# Design review: an antibody Fv against a Bacillota sigma-70 family RNA polymerase sigma factor

Target sigma factor, possibly a single domain of the full protein: MIYSNEEIELTLNLYSIAKSHIDKLNQKKQIERLEDFNKYEKNDYLYYLHIISIVNNWVKELLPDELEIITLRNFEKMSFDLISIHVGYANHSSIIRKYRKIIDKVRKMNDE

Starting Fv: VH: EVQLVESGGGLVQPGGSLRLSCAASGFIINIETMNWVRQAPGKGLEWVGEIRYKPKTDTTHYAESVKGRFTISRDDSKNSLYLQMNSLKTEDTAVYYCAREIFFILAKNSILLDFDPWGQGTTVTVSS VL: DIVMTQTPLSLSVTPGQPASISCKSSQSLLYSNGNTYLNWVLQKPGQSPQRLIYEVSNRASGVPDRFSGSGSGTDFTLKISRVEAEDVGVYYCMQTDTYLTFGQGTKLEIK

Predicted starting complex, target first:
């Protein structure tokens, strides 16, 4: 599949949301003792699992420092200023440059 | 509960064919990386192959001992994994397990890559 | 294929005594992401394999702390500090770096 950088970022931003929705759907099924989800819930479940699967394949190829930046930025929604402080970079421009390289790396995983 | 159940084992002659099934419950099989592993009588575990989800099409990989003879596939409508075994040899006699790859991002950004659940196995005997 | 070599292949231990199992891989299991994909599984008599240790040294959920793993690169060790009767079975090292391959297995028995 071919992704733009914007589609990569959107998908990464959905990862934590997808995991939260899967947890909520599983909890609902268990608490209400449902045999199965309705049509809309099942479609949502499959969609969120798909997002999780794609992101897992991407992050497996990242170095620990790269995965840290993705985790802080896309999964935890931290600002680049705070990320630069957290990971010890001199300024957020350096983090943004590193982040762009990570997104390009992920995009290239999908070009073939 | 998350469960895998293999079926389709039996007795077959050398050169014959057999199709194994692995039914999944508690999760959606079509987006998971699934594996077949076998264990000959009195022997250790041997990897057979994998089917890996890709957005456009799944990819498969096989151990050299079975490449060209075995084919892994899955059917989303039945939430099931299959192992088609052709040109069977006596060396293929084994208990066949299916297993799901699991993946977690751990603290300090390390990656867990392991297998859970494993099925109970189905026995294939290749004998004259 | 990555070849995994276990020693010993059989181990008979008095209850309460320690046990140690060695696993060597034909190539480094350090993945490009910095993780080392070496796991240990236990197959108890008549059962399917079950998780024991993942990424060299981390115990799977529910695994007693008498089990520990160590090593790096190509050389890995599983230790049981005090063997109990419930520990009988066959122990396999398993690499998940490039597909999936197993050591030959080490059968643990109680003397």
């Amino acid at each position: 599949m071919i992704y733009s950088n914007e589609e990569i970022e959107l998908t990464l931003n959905l990862y934590s949301i997808a995991k939260s929705h899967i947890d909520k759907l599983n909890q609902k099924k268990q608490i209400e003792r449902l045999e199965d989800f309705n049509k809309y819930e099942k479609n949502d479940y499959l969609y969120y699992l798909h997002i999780i699967s794609i992101v897992n394949n991407w992050v497996k190829e990242l170095l620990p420092d790269e995965l840290e930046i993705i985790t802080l930025r896309n999964f935890e929604k931290m600002s680049f200023d705070l990320i630069s402080i957290h990971v010890g970079y001199a300024n957020h421009s350096s983090i943004i440059r590193k982040y762009r390289k990570i997104i390009d790396k992920v995009r290239k995983m999908n070009d073939e | 509960e998350v469960q895998l159940v293999e079926s389709g084992g039996g007795l077959v002659q050398p050169g014959g064919s057999l199709r194994l099934s692995c039914a999944a419950s508690g999760f959606i099989i079509n987006i998971e990386t699934m594996n077949w592993v076998r264990q000959a009588p009195g022997k250790g575990l041997e990897w057979v192959g994998e089917i890996r989800y890709k957005p456009k099409t799944d990819t498969t990989h096989y151990a050299e001992s079975v490449k060209g003879r075995f084919t892994i596939s899955r059917d989303d409508s039945k939430n099931s994994l299959y192992l088609q075994m052709n040109s069977l040899k006596t060396e293929d006699t084994a208990v066949y397990y299916c297993a799901r790859e699991i993946f977690f991002i751990l603290a300090k950004n390390s990656i867990l890559l392991d297998f859970d659940p494993w099925g109970q196995g189905t026995t294939v005997t290749v004998s004259s | 294929d990555i070849v995994m070599t276990q020693t010993p292949l059989s181990l008979s231990v008095t209850p309460g005594q320690p046990a140690s199992i060695s696993c060597k891989s034909s190539q480094s299991l350090l993945y490009s992401n910095g993780n080392t994909y070496l796991n240990w599984v236990l197959q108890k008599p008549g059962q399917s394999p079950q998780r024991l240790i993942y990424e060299v040294s981390n115990r799977a959920s529910g695994v007693p702390d008498r089990f520990s793993g160590s090593g790096s690169g190509t050389d890995f060790t599983l230790k049981i500090s005090r063997v109990e009767a419930e520990d009988v079975g066959v122990y396999y090292c398993m690499q998940t770096d490039t597909y999936l391959t197993f050591g030959q297995g080490t059968k643990l028995e109680i003397k």

The site was mostly helical. In the starting design, the heavy chain (HC) laid CDR-H1 against target Y45, L46 and L49, and CDR-H2 against target M1, H50, S53 and I54. CDR-H3 covered target N56, V59 and K60 and extended to Y15, L67 and E68. The light chain (LC) met target K60 and E61 through CDR-L1.

All structures and effects on binding described here came from computational prediction, and none was measured in a laboratory. Binder residues carry the prefix HC or LC, and numbering is sequential along each chain instead of following an antibody scheme. Each trial was compared with its parent, the best design up to that point.

## 1. LC N33M

LC N33, in CDR-L1, lay against target K60 and formed a hydrogen bond to its backbone. In the LC N33M variant, the binder's predicted hold on the target was weaker, and the starting design remained the parent.

The variant could not be placed on the target with confidence, so its contacts were unknown. Methionine may have given up the amide's hydrogen bond without supplying anything in return.

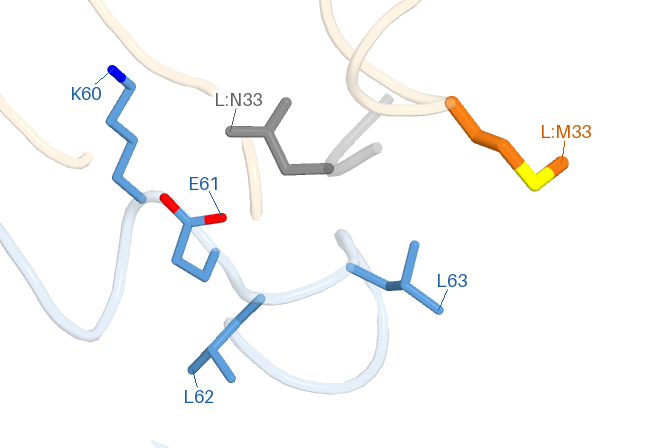
LC N33M laid onto the parent's pose near target K60, E61, L62 and L63, with the old side chain in gray, the new one in orange and target residues in blue. Here and below, any dashes link polar atoms that lie close in one sampled model; the text counts only contacts that most of the models share.

## 2. HC F103R

HC F103, in CDR-H3, rested its ring on target N56, V59 and K60. For HC F103R, the model expected binding to fall sharply, and the mutation was dropped.

No reliable arrangement of the complex emerged. A plausible explanation was that arginine removed a flat hydrophobic surface from target V59 while bringing a positive charge close to target K60.

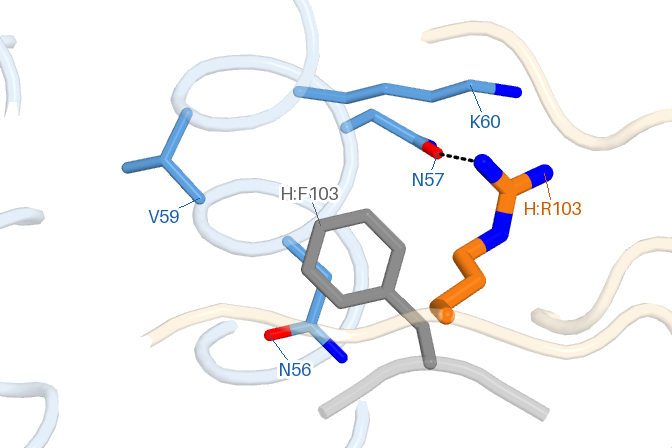
HC F103R with target N56, N57, V59 and K60.

## 3. HC P55I

HC P55, in CDR-H2, touched target M1 and I54. For the HC P55I variant, the computed strength of binding shrank, so proline stayed.

Isoleucine found no consistent contact with the target, despite being hydrophobic. Proline restricts the backbone, and it may have held this loop in a shape that brought the position against the target.

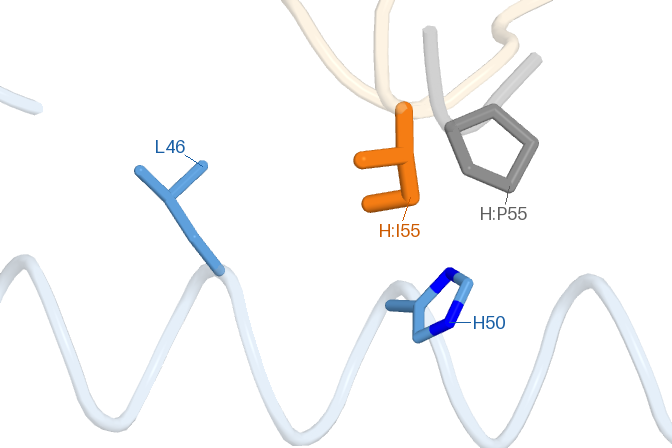
HC P55I near target L46 and H50, with the parent laid onto the variant's pose.

## 4. HC L113Q

HC L113, in CDR-H3, leaned on target K60. In the HC L113Q variant, the modelled hold on the target was much weaker, and leucine was retained.

The prediction was too uncertain to show where glutamine sat. Lysine has a long hydrocarbon stem beneath its charged tip, and leucine probably suited that stem better than a polar amide did. It may also have supported the shape of CDR-H3.

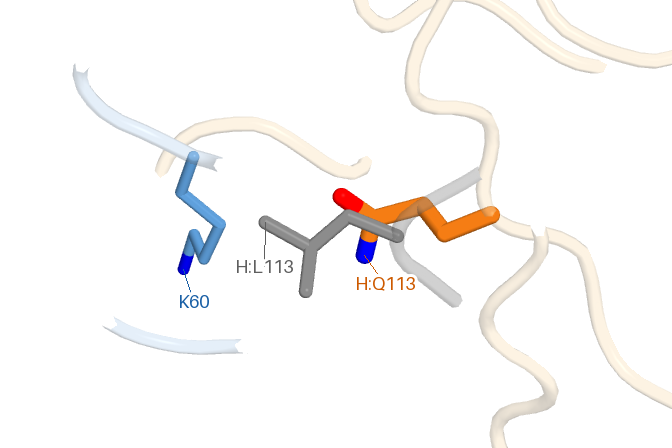
HC L113Q beside target K60.

## 5. HC N109F

HC N109, in CDR-H3, sat against target L67 and E68. For HC N109F, the model expected binding to rise, and this variant became the parent.

Phenylalanine kept those neighbours and also reached target P64 and T71. Proline, leucine and the methyl group of threonine offer a largely nonpolar surface, which the ring probably covered more fully than the small amide had.

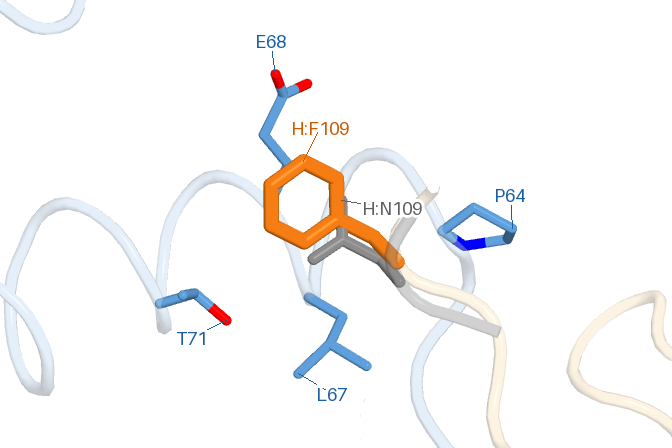
HC N109F with target P64, L67, E68 and T71.

## 6. HC I105M

In the new parent, HC I105 of CDR-H3 was nestled against target Y15, V59 and L67. With HC I105M, the predicted strength of binding shrank, and the mutation was not kept.

Methionine still touched target Y15 and L67 but exchanged V59 for F75, while HC I111 gained a contact with target K60. Both side chains are hydrophobic, so the likely difference was shape: compact, branched isoleucine may have fitted beside target V59 better than a longer, more flexible chain.

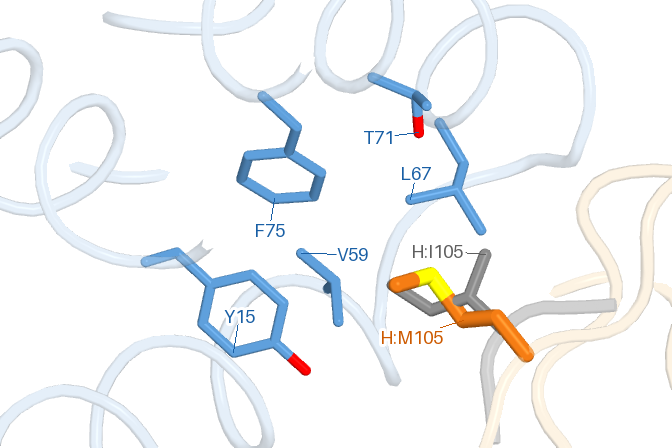
HC I105M among target Y15, V59, L67, T71 and F75.

## 7. HC I31Y

HC I31, in CDR-H1, touched only target L49 in the parent. In the HC I31Y variant, the binder's hold was predicted to be stronger. The mutation was carried forward alongside HC N109F.

Tyrosine spread across target L46, L49 and H50. Its backbone formed a hydrogen bond to target S53, and HC P55 touched target M1, both contacts also seen in the starting design. The gain probably came from a broad ring spanning neighbouring turns of the target helix.

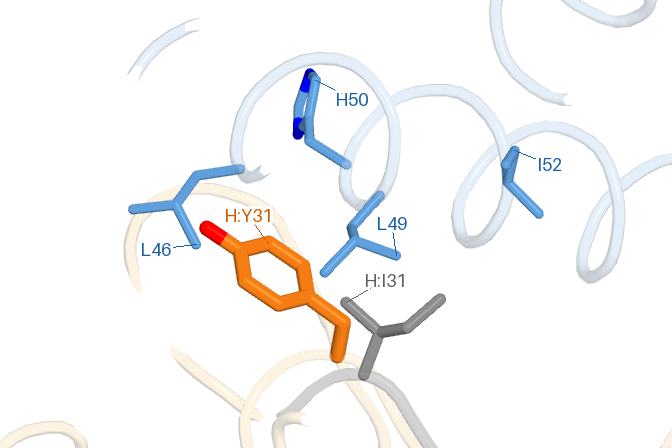
HC I31Y with target L46, L49, H50 and I52.

## 8. HC F109M

HC F109 now lay on target L67, E68 and T71. For HC F109M, the model expected binding to hold at about the same level, and the parent kept phenylalanine.

Methionine covered the same residues and touched target P64 as well. Read with trial 5, this suggested that the patch favored a sizeable nonpolar side chain, whether or not it was aromatic.

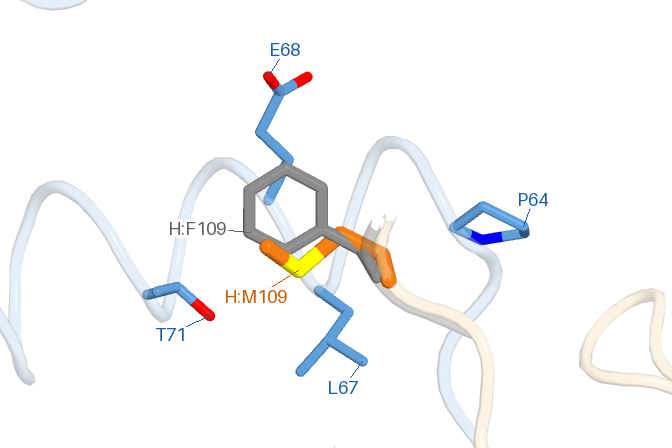
HC F109M with target P64, L67, E68 and T71.

## 9. LC Y31S

LC Y31, in CDR-L1, rested against target E61 and formed a hydrogen bond with it. For the LC Y31S variant, the computed strength of binding persisted with little change, and the parent stayed as it was.

Serine made no lasting contact with the target, so the tyrosine's interaction had apparently contributed little. A hydrogen bond to a glutamate often brings only a small benefit when water can serve as an alternative partner.

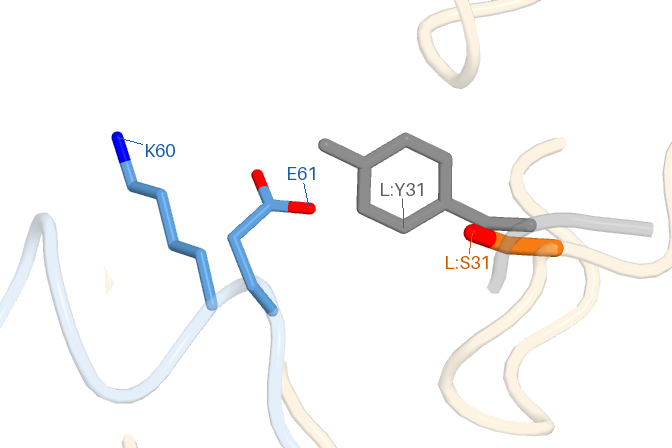
LC Y31S near target K60 and E61.

## 10. HC Y53S/F103D

HC Y53, in CDR-H2, formed a hydrogen bond to target H50 and lay against H50 and S53, while HC F103 covered target N56, V59 and K60. In the HC Y53S/F103D variant, the predicted hold on the target was far weaker, and neither mutation was kept.

The model gave no trustworthy placement for this binder. Replacing both aromatic rings with short polar or charged groups probably removed much of the packing, but this trial could not divide the loss between the mutations.

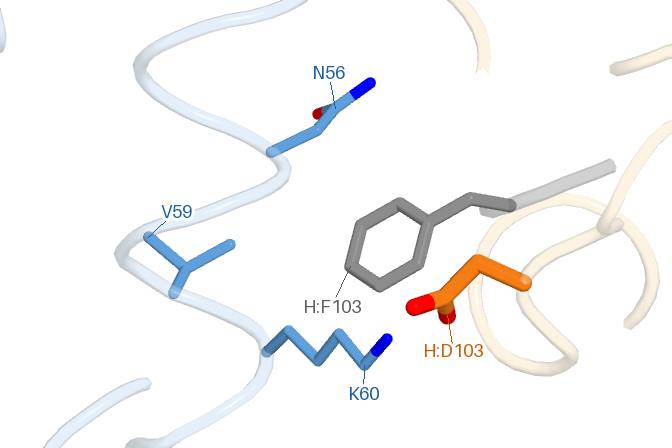
HC F103D from the double variant, laid onto the parent's pose with target N56, V59 and K60.

## 11. HC Y53L

This trial changed HC Y53 alone, replacing the ring that touched target H50 and S53 and hydrogen-bonded to H50. For HC Y53L, the model expected binding to fall, and tyrosine was retained.

Leucine still touched target H50 and made a backbone hydrogen bond to target N57, but the bond to H50 and the contact with S53 were gone. HC P55 moved from target H50 to Y3, and HC F109 picked up target P64. Hydrophobic bulk alone seemed insufficient here, perhaps because this partly polar surface suited a ring bearing a hydroxyl.

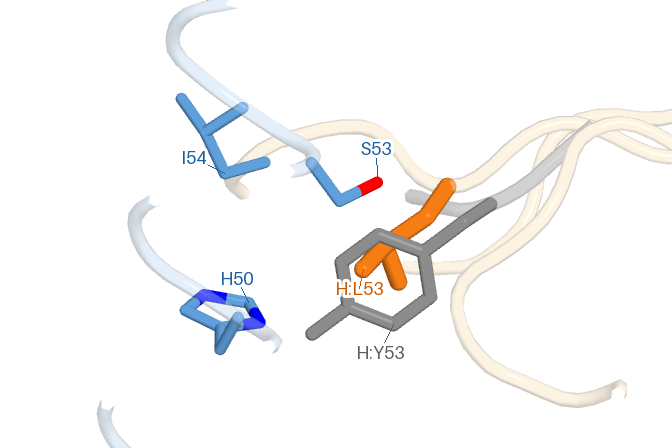
HC Y53L with target H50, S53 and I54.

## 12. HC F103R

The mutation from trial 2 was applied to the parent carrying HC I31Y/N109F, where HC F103 still sat on target N56, V59 and K60. The predicted strength of binding shrank greatly, and the parent was unchanged.

This time the contacts could be read. Arginine formed a hydrogen bond to target N57 in place of the ring's packing. HC I105 also lost target V59 and L67, although HC I111 came into contact with V59. The damage therefore appeared to spread along CDR-H3, and the new polar contact did not make up for it.

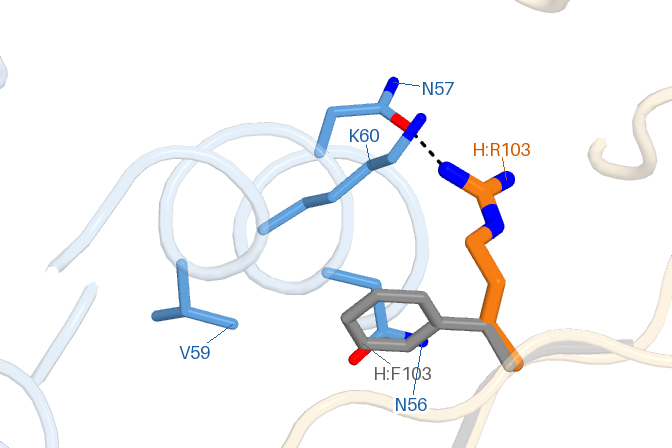
HC F103R in the HC I31Y/N109F background, with target N56, N57, V59 and K60.

## 13. HC F103S

Here a small, neutral serine replaced the HC F103 ring over target N56, V59 and K60. In the HC F103S variant, the modelled hold on the target was much weaker, so phenylalanine stayed.

Serine only grazed target N56 and K60. As in trial 12, HC I105 left target V59 and L67 while HC I111 met V59, and HC P55 also lost target M1. Charge alone could thus not explain the losses at this position. Every replacement lacked the hydrophobic ring, which probably both covered the helix and helped to seat HC I105.

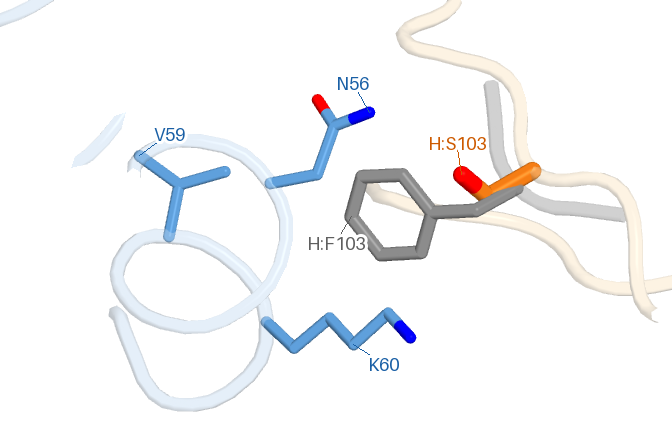
HC F103S with target N56, V59 and K60.

## 14. HC F109N/LC N33W

HC F109, which lay on target L67, E68 and T71, was returned to asparagine. At the same time LC N33, hydrogen-bonded to the backbone of target K60, became tryptophan. For HC F109N/LC N33W, the model expected binding to rise, and the variant became the parent.

The binder shifted on the target. HC N109 had no stable contact, while LC W33 covered target L67, E68 and T71 and formed a hydrogen bond to the backbone of target P64. HC R52 gained a salt bridge with target E61, HC F103 a backbone hydrogen bond to target N56, and HC F104 a contact with target Y15. LC Y31 lost its interactions with target E61.

Tryptophan seemed to take over the patch that phenylalanine had vacated. Unlike the methionine of trial 1, it offered both a broad ring and a hydrogen bond donor. Neither mutation was tested alone on this parent, however, so the gain belonged to the pair.

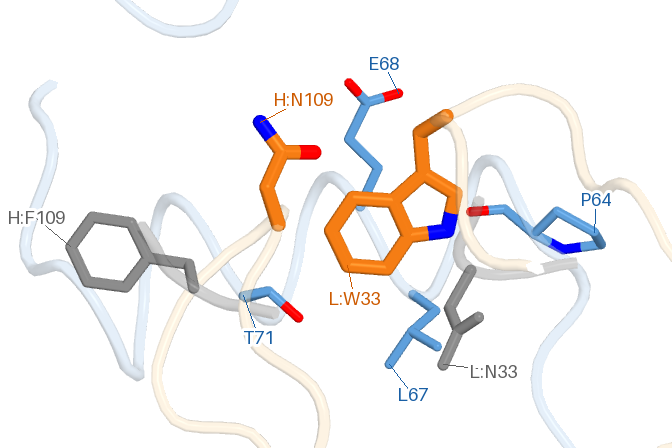
LC N33W and HC F109N with target P64, L67, E68 and T71, with the parent laid onto the variant's pose.

## 15. HC G26D

HC G26, in CDR-H1, had no regular contact with the target. For the HC G26D variant, the predicted strength of binding stayed about the same, and the mutation was not adopted.

Aspartate formed a salt bridge with target K42 but also sat near the negative charge of target D36. The binder shifted, adding a hydrogen bond from HC E32 to target S53, a contact between HC Y53 and target N57, and a salt bridge from HC K54 to target E61. Meanwhile HC I28 lost target Y45, and HC Y31 lost target L46 and L49. The mostly polar gains may have been cancelled by repulsion and lost hydrophobic packing.

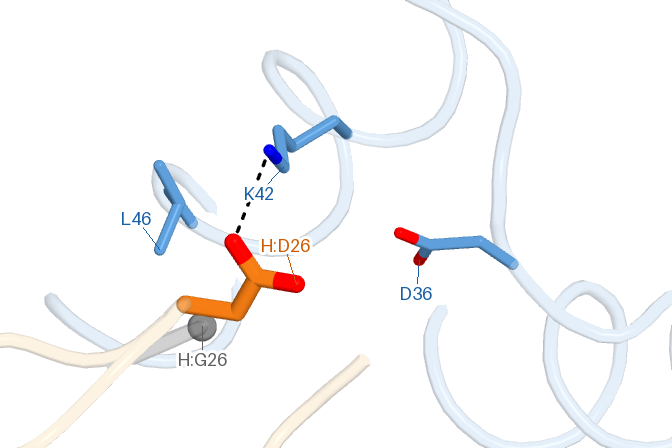
HC G26D near target D36, K42 and L46, with the parent laid onto the variant's pose.

## The best design

The best design was the variant from trial 14. Because HC position 109 had returned to asparagine, it differed from the start only by HC I31Y/LC N33W. Its predicted binding was far better than that of the starting design, and its interface was modelled with moderate confidence.

Final Fv: VH: EVQLVESGGGLVQPGGSLRLSCAASGFIINYETMNWVRQAPGKGLEWVGEIRYKPKTDTTHYAESVKGRFTISRDDSKNSLYLQMNSLKTEDTAVYYCAREIFFILAKNSILLDFDPWGQGTTVTVSS VL: DIVMTQTPLSLSVTPGQPASISCKSSQSLLYSWGNTYLNWVLQKPGQSPQRLIYEVSNRASGVPDRFSGSGSGTDFTLKISRVEAEDVGVYYCMQTDTYLTFGQGTKLEIK

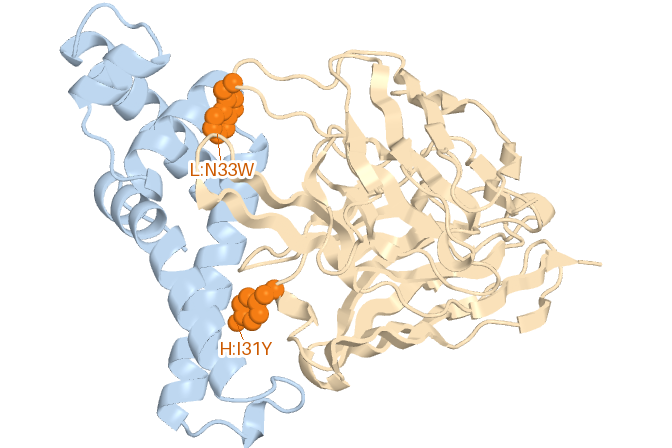
The whole final complex, with the target in pale blue, the binder in pale orange and the side chains that differ from the start, HC Y31 and LC W33, as orange spheres.

## What this target wants from a binder

The predictions favored aromatic and hydrophobic side chains laid along the target's helices. The clearest preference was for phenylalanine at HC 103, over target N56, V59 and K60. Around it, the model preferred branched isoleucine at HC 105 near target V59 and L67, and leucine at HC 113, which met target K60 in the starting design. Along target L46 to I54, it favored tyrosine at HC 31 for broad coverage, tyrosine at HC 53 for packing and a hydrogen bond to target H50, and proline at HC 55.

The patch at target L67, E68 and T71 favored a large, mostly nonpolar side chain, which could apparently come from either chain. Phenylalanine and methionine served about equally at HC 109, and the best design used tryptophan at LC 33 together with asparagine at HC 109.

The predictions argued most strongly against charged or small polar residues at HC 103 and glutamine at HC 113. They also disfavored treating hydrophobic residues as universally suitable, since HC I105M, HC Y53L, HC P55I and LC N33M all lost ground. Individual polar contacts were a poor guide: neither removing the LC Y31 hydrogen bond to target E61 nor adding a salt bridge from HC 26 to target K42 appreciably changed predicted binding.